User: The target is the sulfurtransferase-like selenium metabolism protein YedF from Arcobacteraceae.

Target sequence: MEEKATRKLFSNKTYEKRQTIMQQDTKDKTVFLKSDKIGEGELGSMLIRGFLKAMVEQEKLPSKIICVNSAVLLTTTNDENDDALIALKDLQSKGVEIFSCGTCLDFYEKRDDLKVGVAGNAMDTIQTLLNTNTVTL

Starting minibinder sequence: GKSVARELKIGGETLPLFLNEHEEKDGRYSYVLKISRSDGTKVIFPIKSEKDLKETMKELKEDNEKLYKKFMEMYKKIA

Backbone model:
């Protein structure tokens, strides 16, 4: 009983007034990033940055970007001028929700270094990947 | 446009909060607060005026004090 009382965040009036979740296409896209590169080396580093920059310019944007493994280095870099970070911040400002794997952040000792997005977890990540139209770069 | 993302842990649920600034064609700024729930629902507060801001503050405070305080932190940072 106490759990249910503490989980009620909004009154029914607030939900009726504010809940507008399904005015968009119900087939959400998720971009799943497994690396800070597309492929290897300097070219791979250039490619991930080029495609993220191009994504910013699209009329149709993903609803979510999920970063795991070395992709969390893109969301935690201290280089304010990194083209990937700039693109990710622009995507977030356009409504894209960006998540970085919490375990991955811990591995890289970057948990407190997020510059864009929020920490995510494996359960929510898998649920998202299984229930949305997922692409990977 | 500026954006701030935070997470808030309430009752075992972790809520992503996204506050985004939009520049209108006339040069004024408006804001949108989006709160995503784990069941796939989103609660959206468009903030296009001081009236919207006061209403958002009132509703959040009445519904959940921790959520209100987190919003105020985010709003102070972006605005």
């Amino acid at each position: 009983m106490e759990e249910k009382a503490t989980r009620k965040l909004f009154s029914n009036k607030t939900y009726e007034k504010r809940q507008t979740i399904m005015q968009q296409d119900t087939k959400d896209k998720t971009v799943f990033l497994k690396s800070d590169k597309i492929g290897e080396g300097e070219l791979g580093s250039m490619l991930i940055r080029g495609f993220l920059k191009a994504m910013v310019e699209q009329e149709k944007l993903p609803s979510k970007i999920i970063c795991v493994n070395s992709a969390v280095l893109l969301t935690t870099t201290n280089d304010e001028n990194d083209d990937a970070l700039i693109a990710l911040k622009d995507l977030q400002s356009k409504g894209v929700e960006i998540f970085s794997c919490g375990t991955c952040l811990d591995f890289y000792e970057k948990r407190d270094d997020l510059k864009v997005g929020v920490a995510g977890n494996a359960m929510d990540t898998i649920q998202t990947l299984l229930n949305t139209n997922t692409v990977t770069l | 446009g500026k954006s701030v993302a935070r997470e808030l842990k309430i009752g075992g649920e972790t809520l992503p909060l996204f506050l985004n600034e939009h520049e209108e064609k006339d040069g004024r700024y408006s804001y949108v607060l989006k709160i995503s729930r784990s069941d796939g629902t989103k609660v959206i507060f468009p903030i296009k005026s001081e009236k919207d801001l006061k209403e958002t503050m009132k509703e959040l405070k009445e519904d959940n004090e921790k959520l209100y305080k987190k919003f105020m932190e985010m709003y102070k940072k972006i605005a």

Model: Every structure and binding outcome here comes from computation, not from experiment.

User: What happens when the binder takes p.Arg37Lys and p.Ile47Leu?

Model: The mutant is predicted to impair binding, so the starting design remains the baseline. Arg37, on strand 3, only grazes target Phe10 and Tyr15, while Ile47, on strand 4, has no consistent contact. The mutant cannot be placed reliably on the target, and these marginal contacts do not explain why.

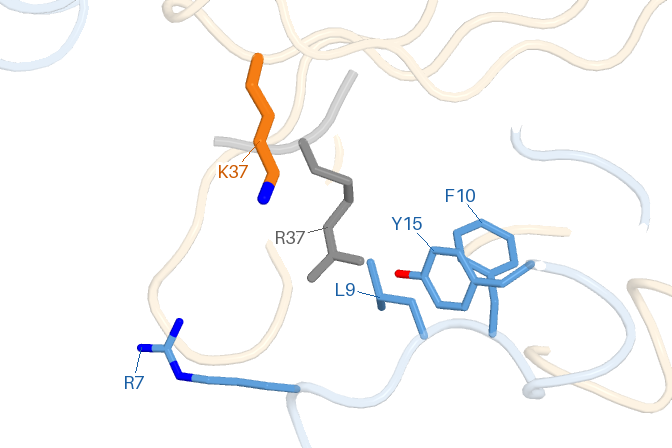
Binder p.Arg37Lys is overlaid on the earlier pose near target Phe10 and Tyr15, with the old side chain gray, the new one orange and target residues blue. Each close-up shows one of several predicted models, with close polar atoms joined by dashes; the text counts only contacts that most of the models share.

User: What about p.Lys42Val with p.Glu55Met?

Model: This pair is predicted to impair binding. Lys42, on strand 4, forms a salt bridge with target Glu97, and Glu55, on helix 1, brushes target Lys17. Losing these complementary charges may matter, but the mutant's placement is too uncertain to tell.

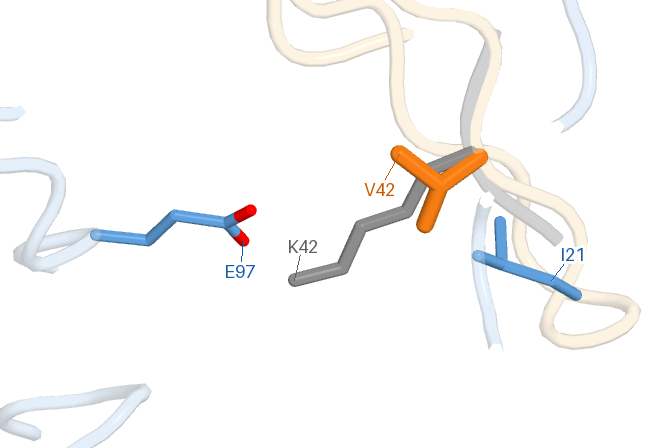
Binder p.Lys42Val is overlaid on the earlier pose beside target Ile21 and Glu97.

User: And p.Pro16Ile with p.Asn64Gln?

Model: Together they are predicted to impair binding greatly. Pro16, on strand 2, rests against target Phe99, whereas loop residue Asn64 has no lasting contact. No trustworthy complex emerges, and the effects of the two replacements cannot be separated.

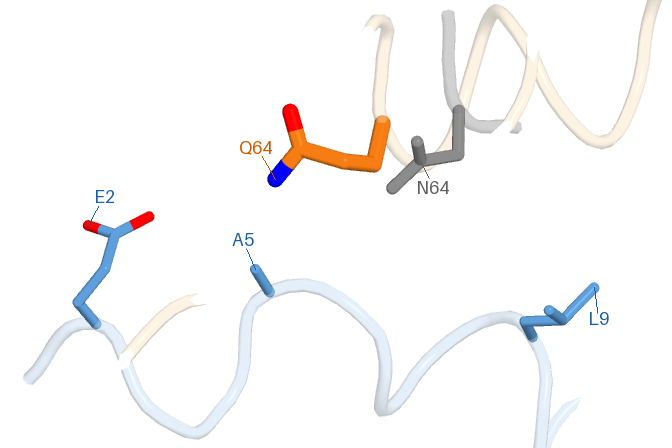
Binder p.Asn64Gln is shown with target Glu2, Ala5 and Leu9.

User: How does p.Pro16Tyr fare?

Model: It is predicted to improve binding greatly and becomes the baseline. Tyrosine keeps proline's contact with target Phe99, adds packing against Val118 and Asp124, and hydrogen-bonds to Asn121 and Asp124. Its long aromatic side chain with a polar tip probably covers surface that proline cannot reach.

Elsewhere, binder Ser38 gains a hydrogen bond to target Asp124, and strand 4 picks up target Gln19 and Met22. Binder Phe45 and Glu59 lose their contacts with target Arg18.

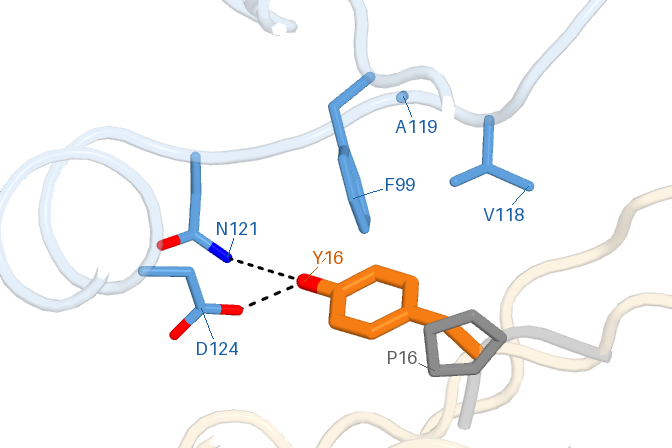
Binder p.Pro16Tyr is shown with target Phe99, Val118, Asn121 and Asp124.

User: What do p.Phe18Trp and p.Asp63Leu do?

Model: They are predicted to improve binding, and both join the baseline. On strand 2, Phe18 touches target Glu97 and Phe99, while the broader tryptophan also reaches Gln92, Ile98 and Val118. On helix 1, Asp63 lies against target Thr6 and Leu9, and leucine instead meets Lys8 and Leu9.

Wider ring coverage and a nonpolar partner for Leu9 could both help. Meanwhile, binder Lys42 shifts its backbone hydrogen bond from target Met22 to Ile21, and Tyr16 loses its bond to target Asn121.

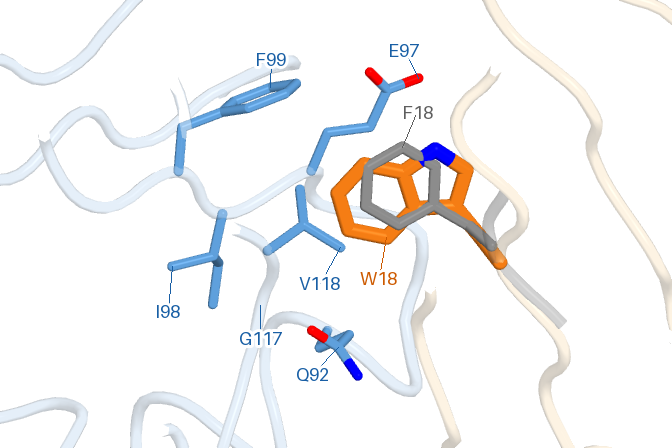
Binder p.Phe18Trp is shown with target Gln92, Glu97, Ile98, Phe99 and Val118.

User: What comes of p.Ala5Tyr, p.Glu7Asp and p.Asp39Glu?

Model: The combination is predicted to impair binding severely. On strand 1, Ala5 sits against target Gly117, and Glu7 skims target Val118 and Ala119. Loop residue Asp39 is peripheral. Tyrosine may be too bulky beside Gly117, though the mutant has no dependable pose in which to check this.

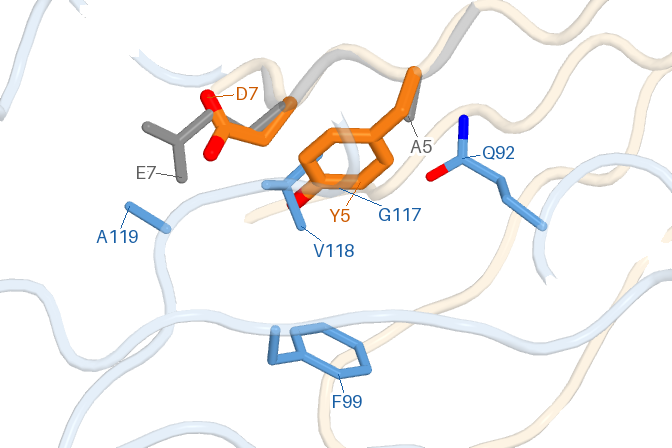
Binder p.Ala5Tyr and p.Glu7Asp are overlaid on the earlier pose near target Gly117, Val118 and Ala119.

User: How about p.Ala5Thr, p.Glu13Ile and p.Asn20Thr?

Model: These are predicted to impair binding sharply. Thr5 trades alanine's packing against target Gly117 for a hydrogen bond to its backbone and contact with Gln92. On strand 2, Ile13 touches target Thr6 just as glutamate does. Thr20 still meets target Ser93 but lacks asparagine's hydrogen bond to the Gln92 backbone.

Binder Ser36 and Lys42 also lose their hydrogen bonds to target Glu97 and Ile21, respectively. These polar losses may outweigh the new bond, but no single replacement can be blamed.

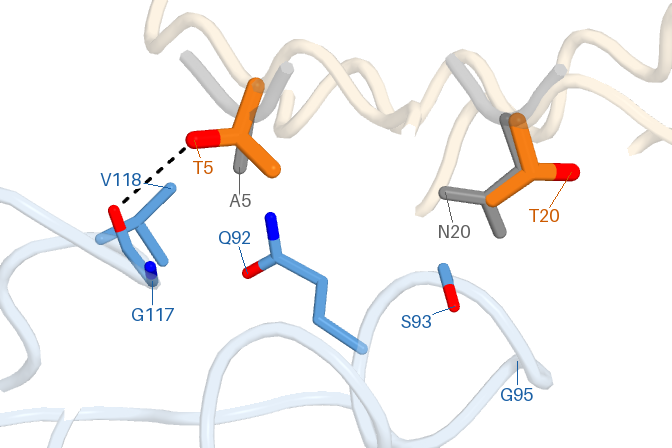
Binder p.Ala5Thr and p.Asn20Thr are shown with target Gln92, Ser93 and Gly117.

User: What is the result of p.Lys34Asn, p.Asp39Ala and p.Asn64Ala?

Model: The mutant is predicted to impair binding greatly. Lys34, on strand 3, hydrogen-bonds to the backbone of target Gly95 and forms a salt bridge with Glu97. Asp39 has only glancing contacts, and Asn64 touches target Ala5. Short, neutral asparagine cannot supply lysine's reach or charge, a plausible cause, although the new binding arrangement is unresolved.

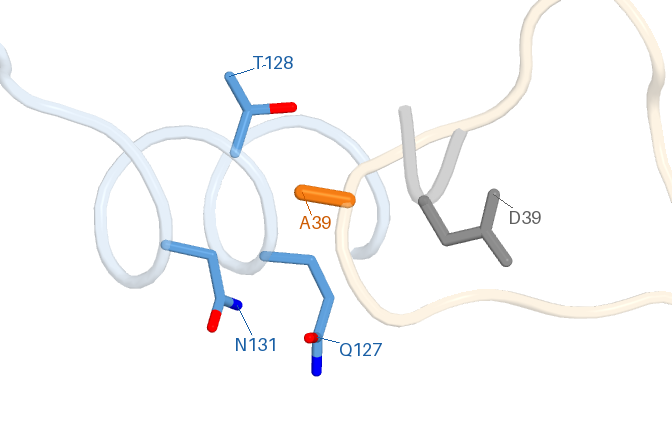
Binder p.Asp39Ala is shown with target Gln127, Thr128 and Asn131.

User: And p.Ala5Phe by itself?

Model: Alone, it is predicted to impair binding severely, and it yields no reliable pose. Alanine's methyl group lies against target Gly117, which has no side chain and allows a close approach. An aromatic ring probably does not fit there, consistent with the Tyr5 mutant.

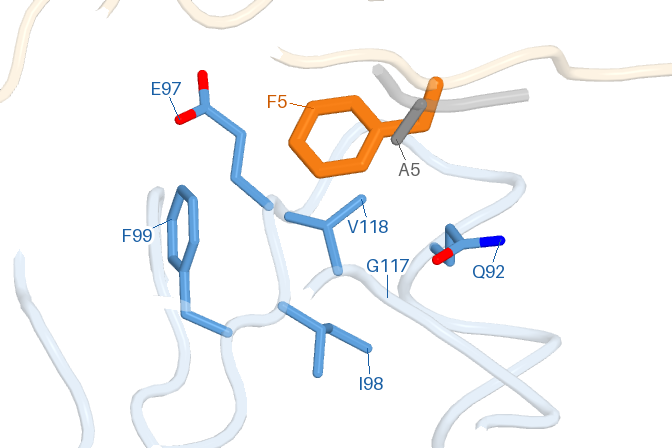
Binder p.Ala5Phe is shown with target Gln92, Phe99, Gly117 and Val118.

User: What happens with p.Leu15Met and p.Glu59Thr?

Model: They are predicted to impair binding. On strand 2, Leu15 presses against target Thr6, whereas methionine only brushes Thr6 and Leu9. On helix 1, Glu59 forms salt bridges with target Lys17 and Arg18, which threonine gives up for contact with Tyr15. Strand 4 also loses contacts with target Ile21 and Met22. Looser packing and lost charge pairing may both contribute.

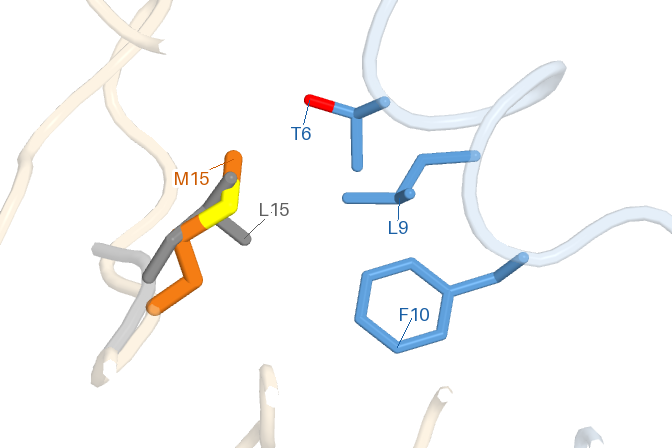
Binder p.Leu15Met is shown with target Thr6, Leu9 and Phe10.

User: How do p.Val4Glu, p.Arg37Lys and p.Ser38Asn fare?

Model: The trio is predicted to improve binding and enters the baseline. Position 4, on strand 1, grazes target Gln92 before and after, and Lys37 retains arginine's contact with target Phe10. The visible change is in the loop, where Ser38 hydrogen-bonds to target Asp124. Asn38 instead bonds to target Lys64, Thr128 and the Asp124 backbone.

Its amide can both donate and accept hydrogen bonds, which may explain the gain, though this replacement is not isolated. Binder Tyr16 loses its bond to target Asp124, and Glu59 its salt bridge with target Lys17.

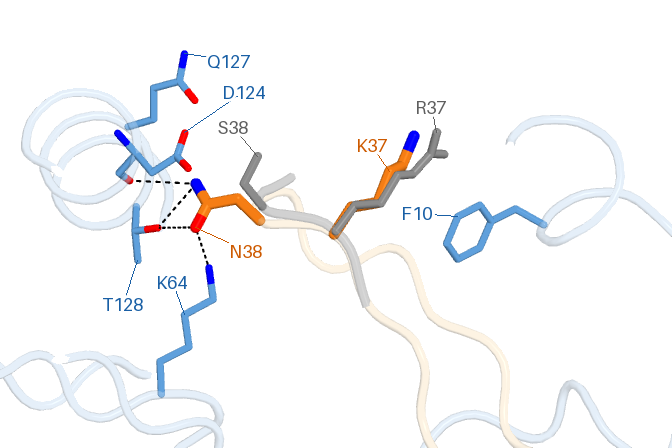
Binder p.Ser38Asn and p.Arg37Lys are shown with target Phe10, Lys64, Asp124 and Thr128.

User: What about p.Ile10Val, p.Lys34Met and p.Asn64Ser?

Model: This set is predicted to impair binding. Val10, on strand 1, preserves isoleucine's contact with target Glu2, and position 64 stays marginal. Met34 still lies against target Glu97 but loses both the salt bridge and the hydrogen bond to the Gly95 backbone. As with the Asn34 mutant, the missing charged amino group is a likely explanation.

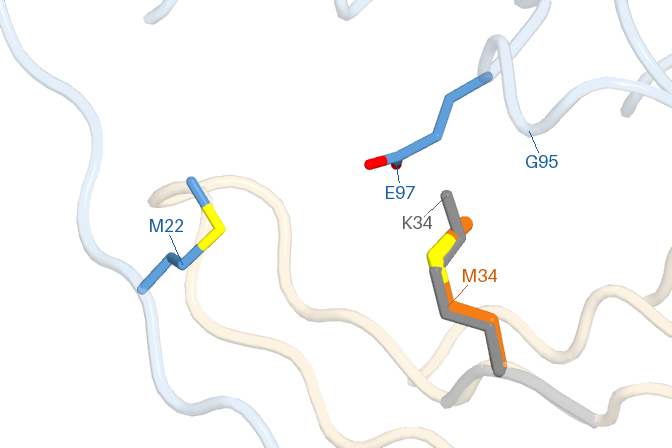
Binder p.Lys34Met is shown with target Met22, Gly95 and Glu97.

User: What does p.Leu63Met do?

Model: It is predicted to leave binding essentially unchanged, so the baseline keeps leucine. Both side chains nestle against target Lys8 and Leu9, suggesting that this spot accepts either nonpolar shape.

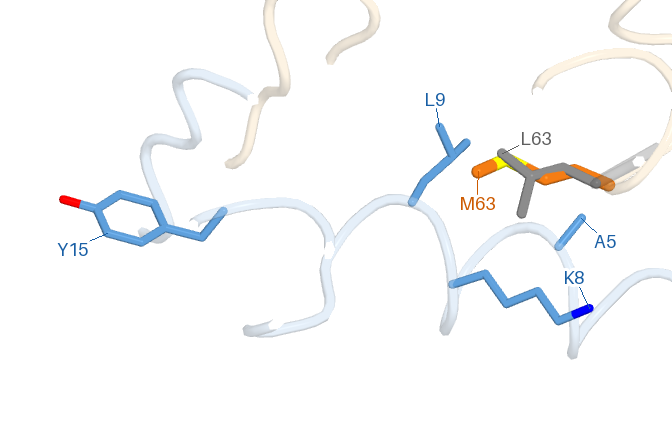
Binder p.Leu63Met is shown with target Lys8 and Leu9.

User: And p.Trp18Phe with p.Asn64Asp?

Model: The pair is predicted to impair binding greatly. Trp18 spans target Gln92, Glu97, Phe99 and Val118, while phenylalanine keeps only Glu97. Position 64 hardly reaches the target either way, and binder Tyr16 regains its bond to target Asp124. The smaller ring is the likelier cause, though the added negative charge could contribute.

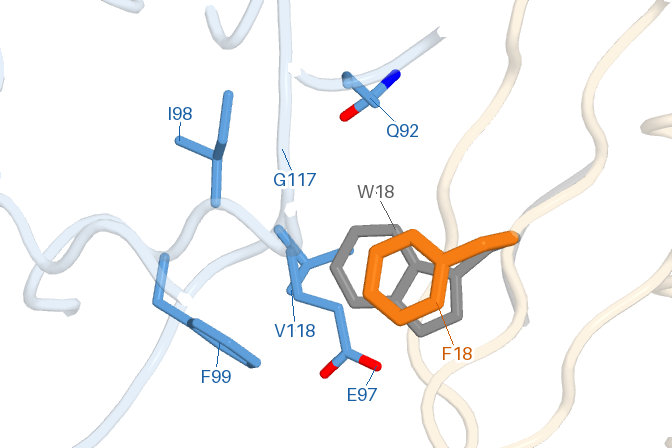
Binder p.Trp18Phe is shown with target Gln92, Glu97, Phe99 and Val118.

User: How does p.Glu59Leu turn out?

Model: This replacement is predicted to impair binding sharply. Glutamate's salt bridge with target Arg18 gives way to leucine's contact with Tyr15, even as binder Tyr16 recovers its bond to target Asp124. Threonine makes a similar exchange, so position 59 appears to benefit more from a negative charge than from packing against Tyr15.

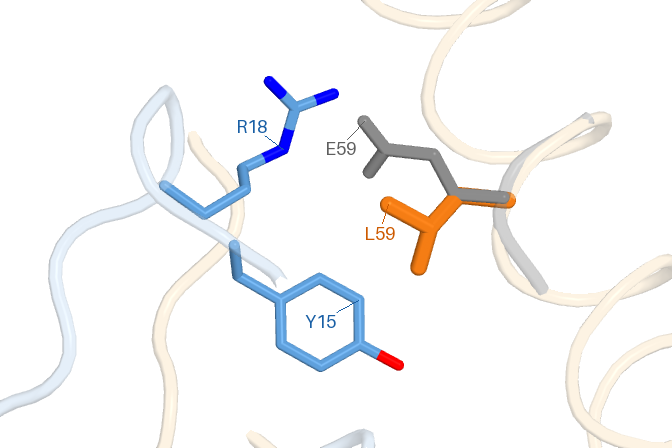
Binder p.Glu59Leu is shown with target Tyr15 and Arg18.

User: What follows from p.Glu7Phe, p.Trp18Leu and p.Ile44Leu?

Model: They are predicted to impair binding severely. Phe7 turns a faint contact with target Val118 into real packing. Leu44, on strand 4, gains a backbone hydrogen bond with target Gln19, and Asn20 gains a bond to the backbone of target Ser93. However, Leu18 touches only target Gln92 and Gly95, giving up tryptophan's contacts with Glu97, Phe99 and Val118. That lost coverage probably outweighs the gains.

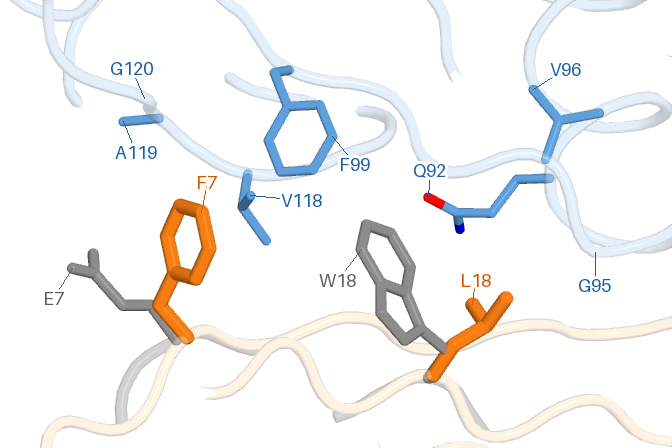
Binder p.Trp18Leu and p.Glu7Phe are shown with target Gln92, Gly95, Phe99 and Val118.

User: What about p.Ile35Val with p.Leu67Phe?

Model: They are predicted to make little difference to binding, and neither is kept. Val35, on strand 3, maintains isoleucine's contact with target Leu9. On helix 2, Phe67 meets that same residue more fully than leucine does, without an evident net benefit.

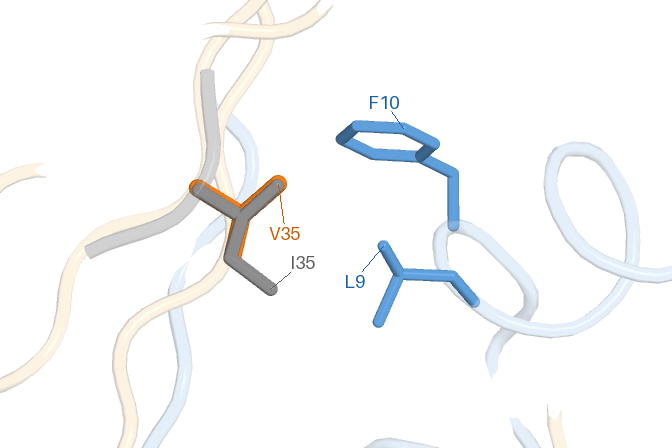
Binder p.Ile35Val is shown with target Leu9 and Phe10.

User: Which design is best overall?

Model: It is the baseline carrying p.Val4Glu, p.Pro16Tyr, p.Phe18Trp, p.Arg37Lys, p.Ser38Asn and p.Asp63Leu. These are predicted to improve binding greatly over the start, and the interface is modelled with confidence.

Final sequence: GKSEARELKIGGETLYLWLNEHEEKDGRYSYVLKISKNDGTKVIFPIKSEKDLKETMKELKELNEKLYKKFMEMYKKIA

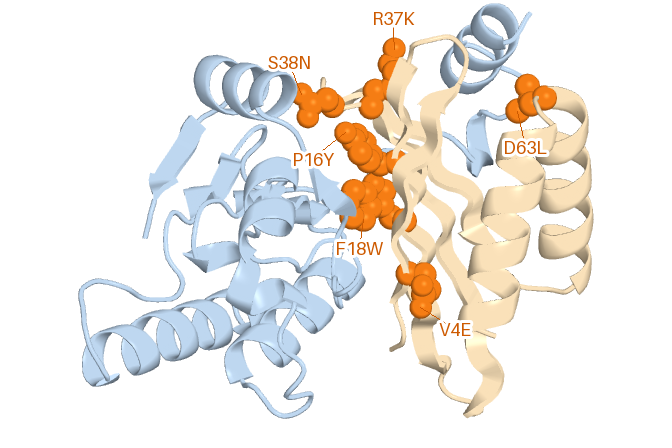
The whole final complex shows the target in pale blue, the binder in pale orange and the side chains that differ from the start as orange spheres.

User: What does this target want from a binder?

Model: The predictions favor large aromatics on binder strand 2, with Tyr16 and Trp18 covering target Phe99 and Val118. Nearby, they favor a small Ala5 against target Gly117.

Around this patch, they favor well-placed polar groups. Binder Lys34 and Ser36 engage target Glu97, Asn20 bonds to the backbone of target Gln92, and Asn38 links to target Lys64, Asp124 and Thr128. Acidic Glu59 pairs with target Arg18. Target Leu9 and Phe10 suit nonpolar partners, including binder Leu15, Ile35, Val43 and Leu63, with methionine tolerated at 63.

The predictions argue most directly against an aromatic ring at binder position 5 and against losing the charge at 59. Evidence from combined replacements also suggests avoiding a smaller side chain at 18 or an uncharged one at 34.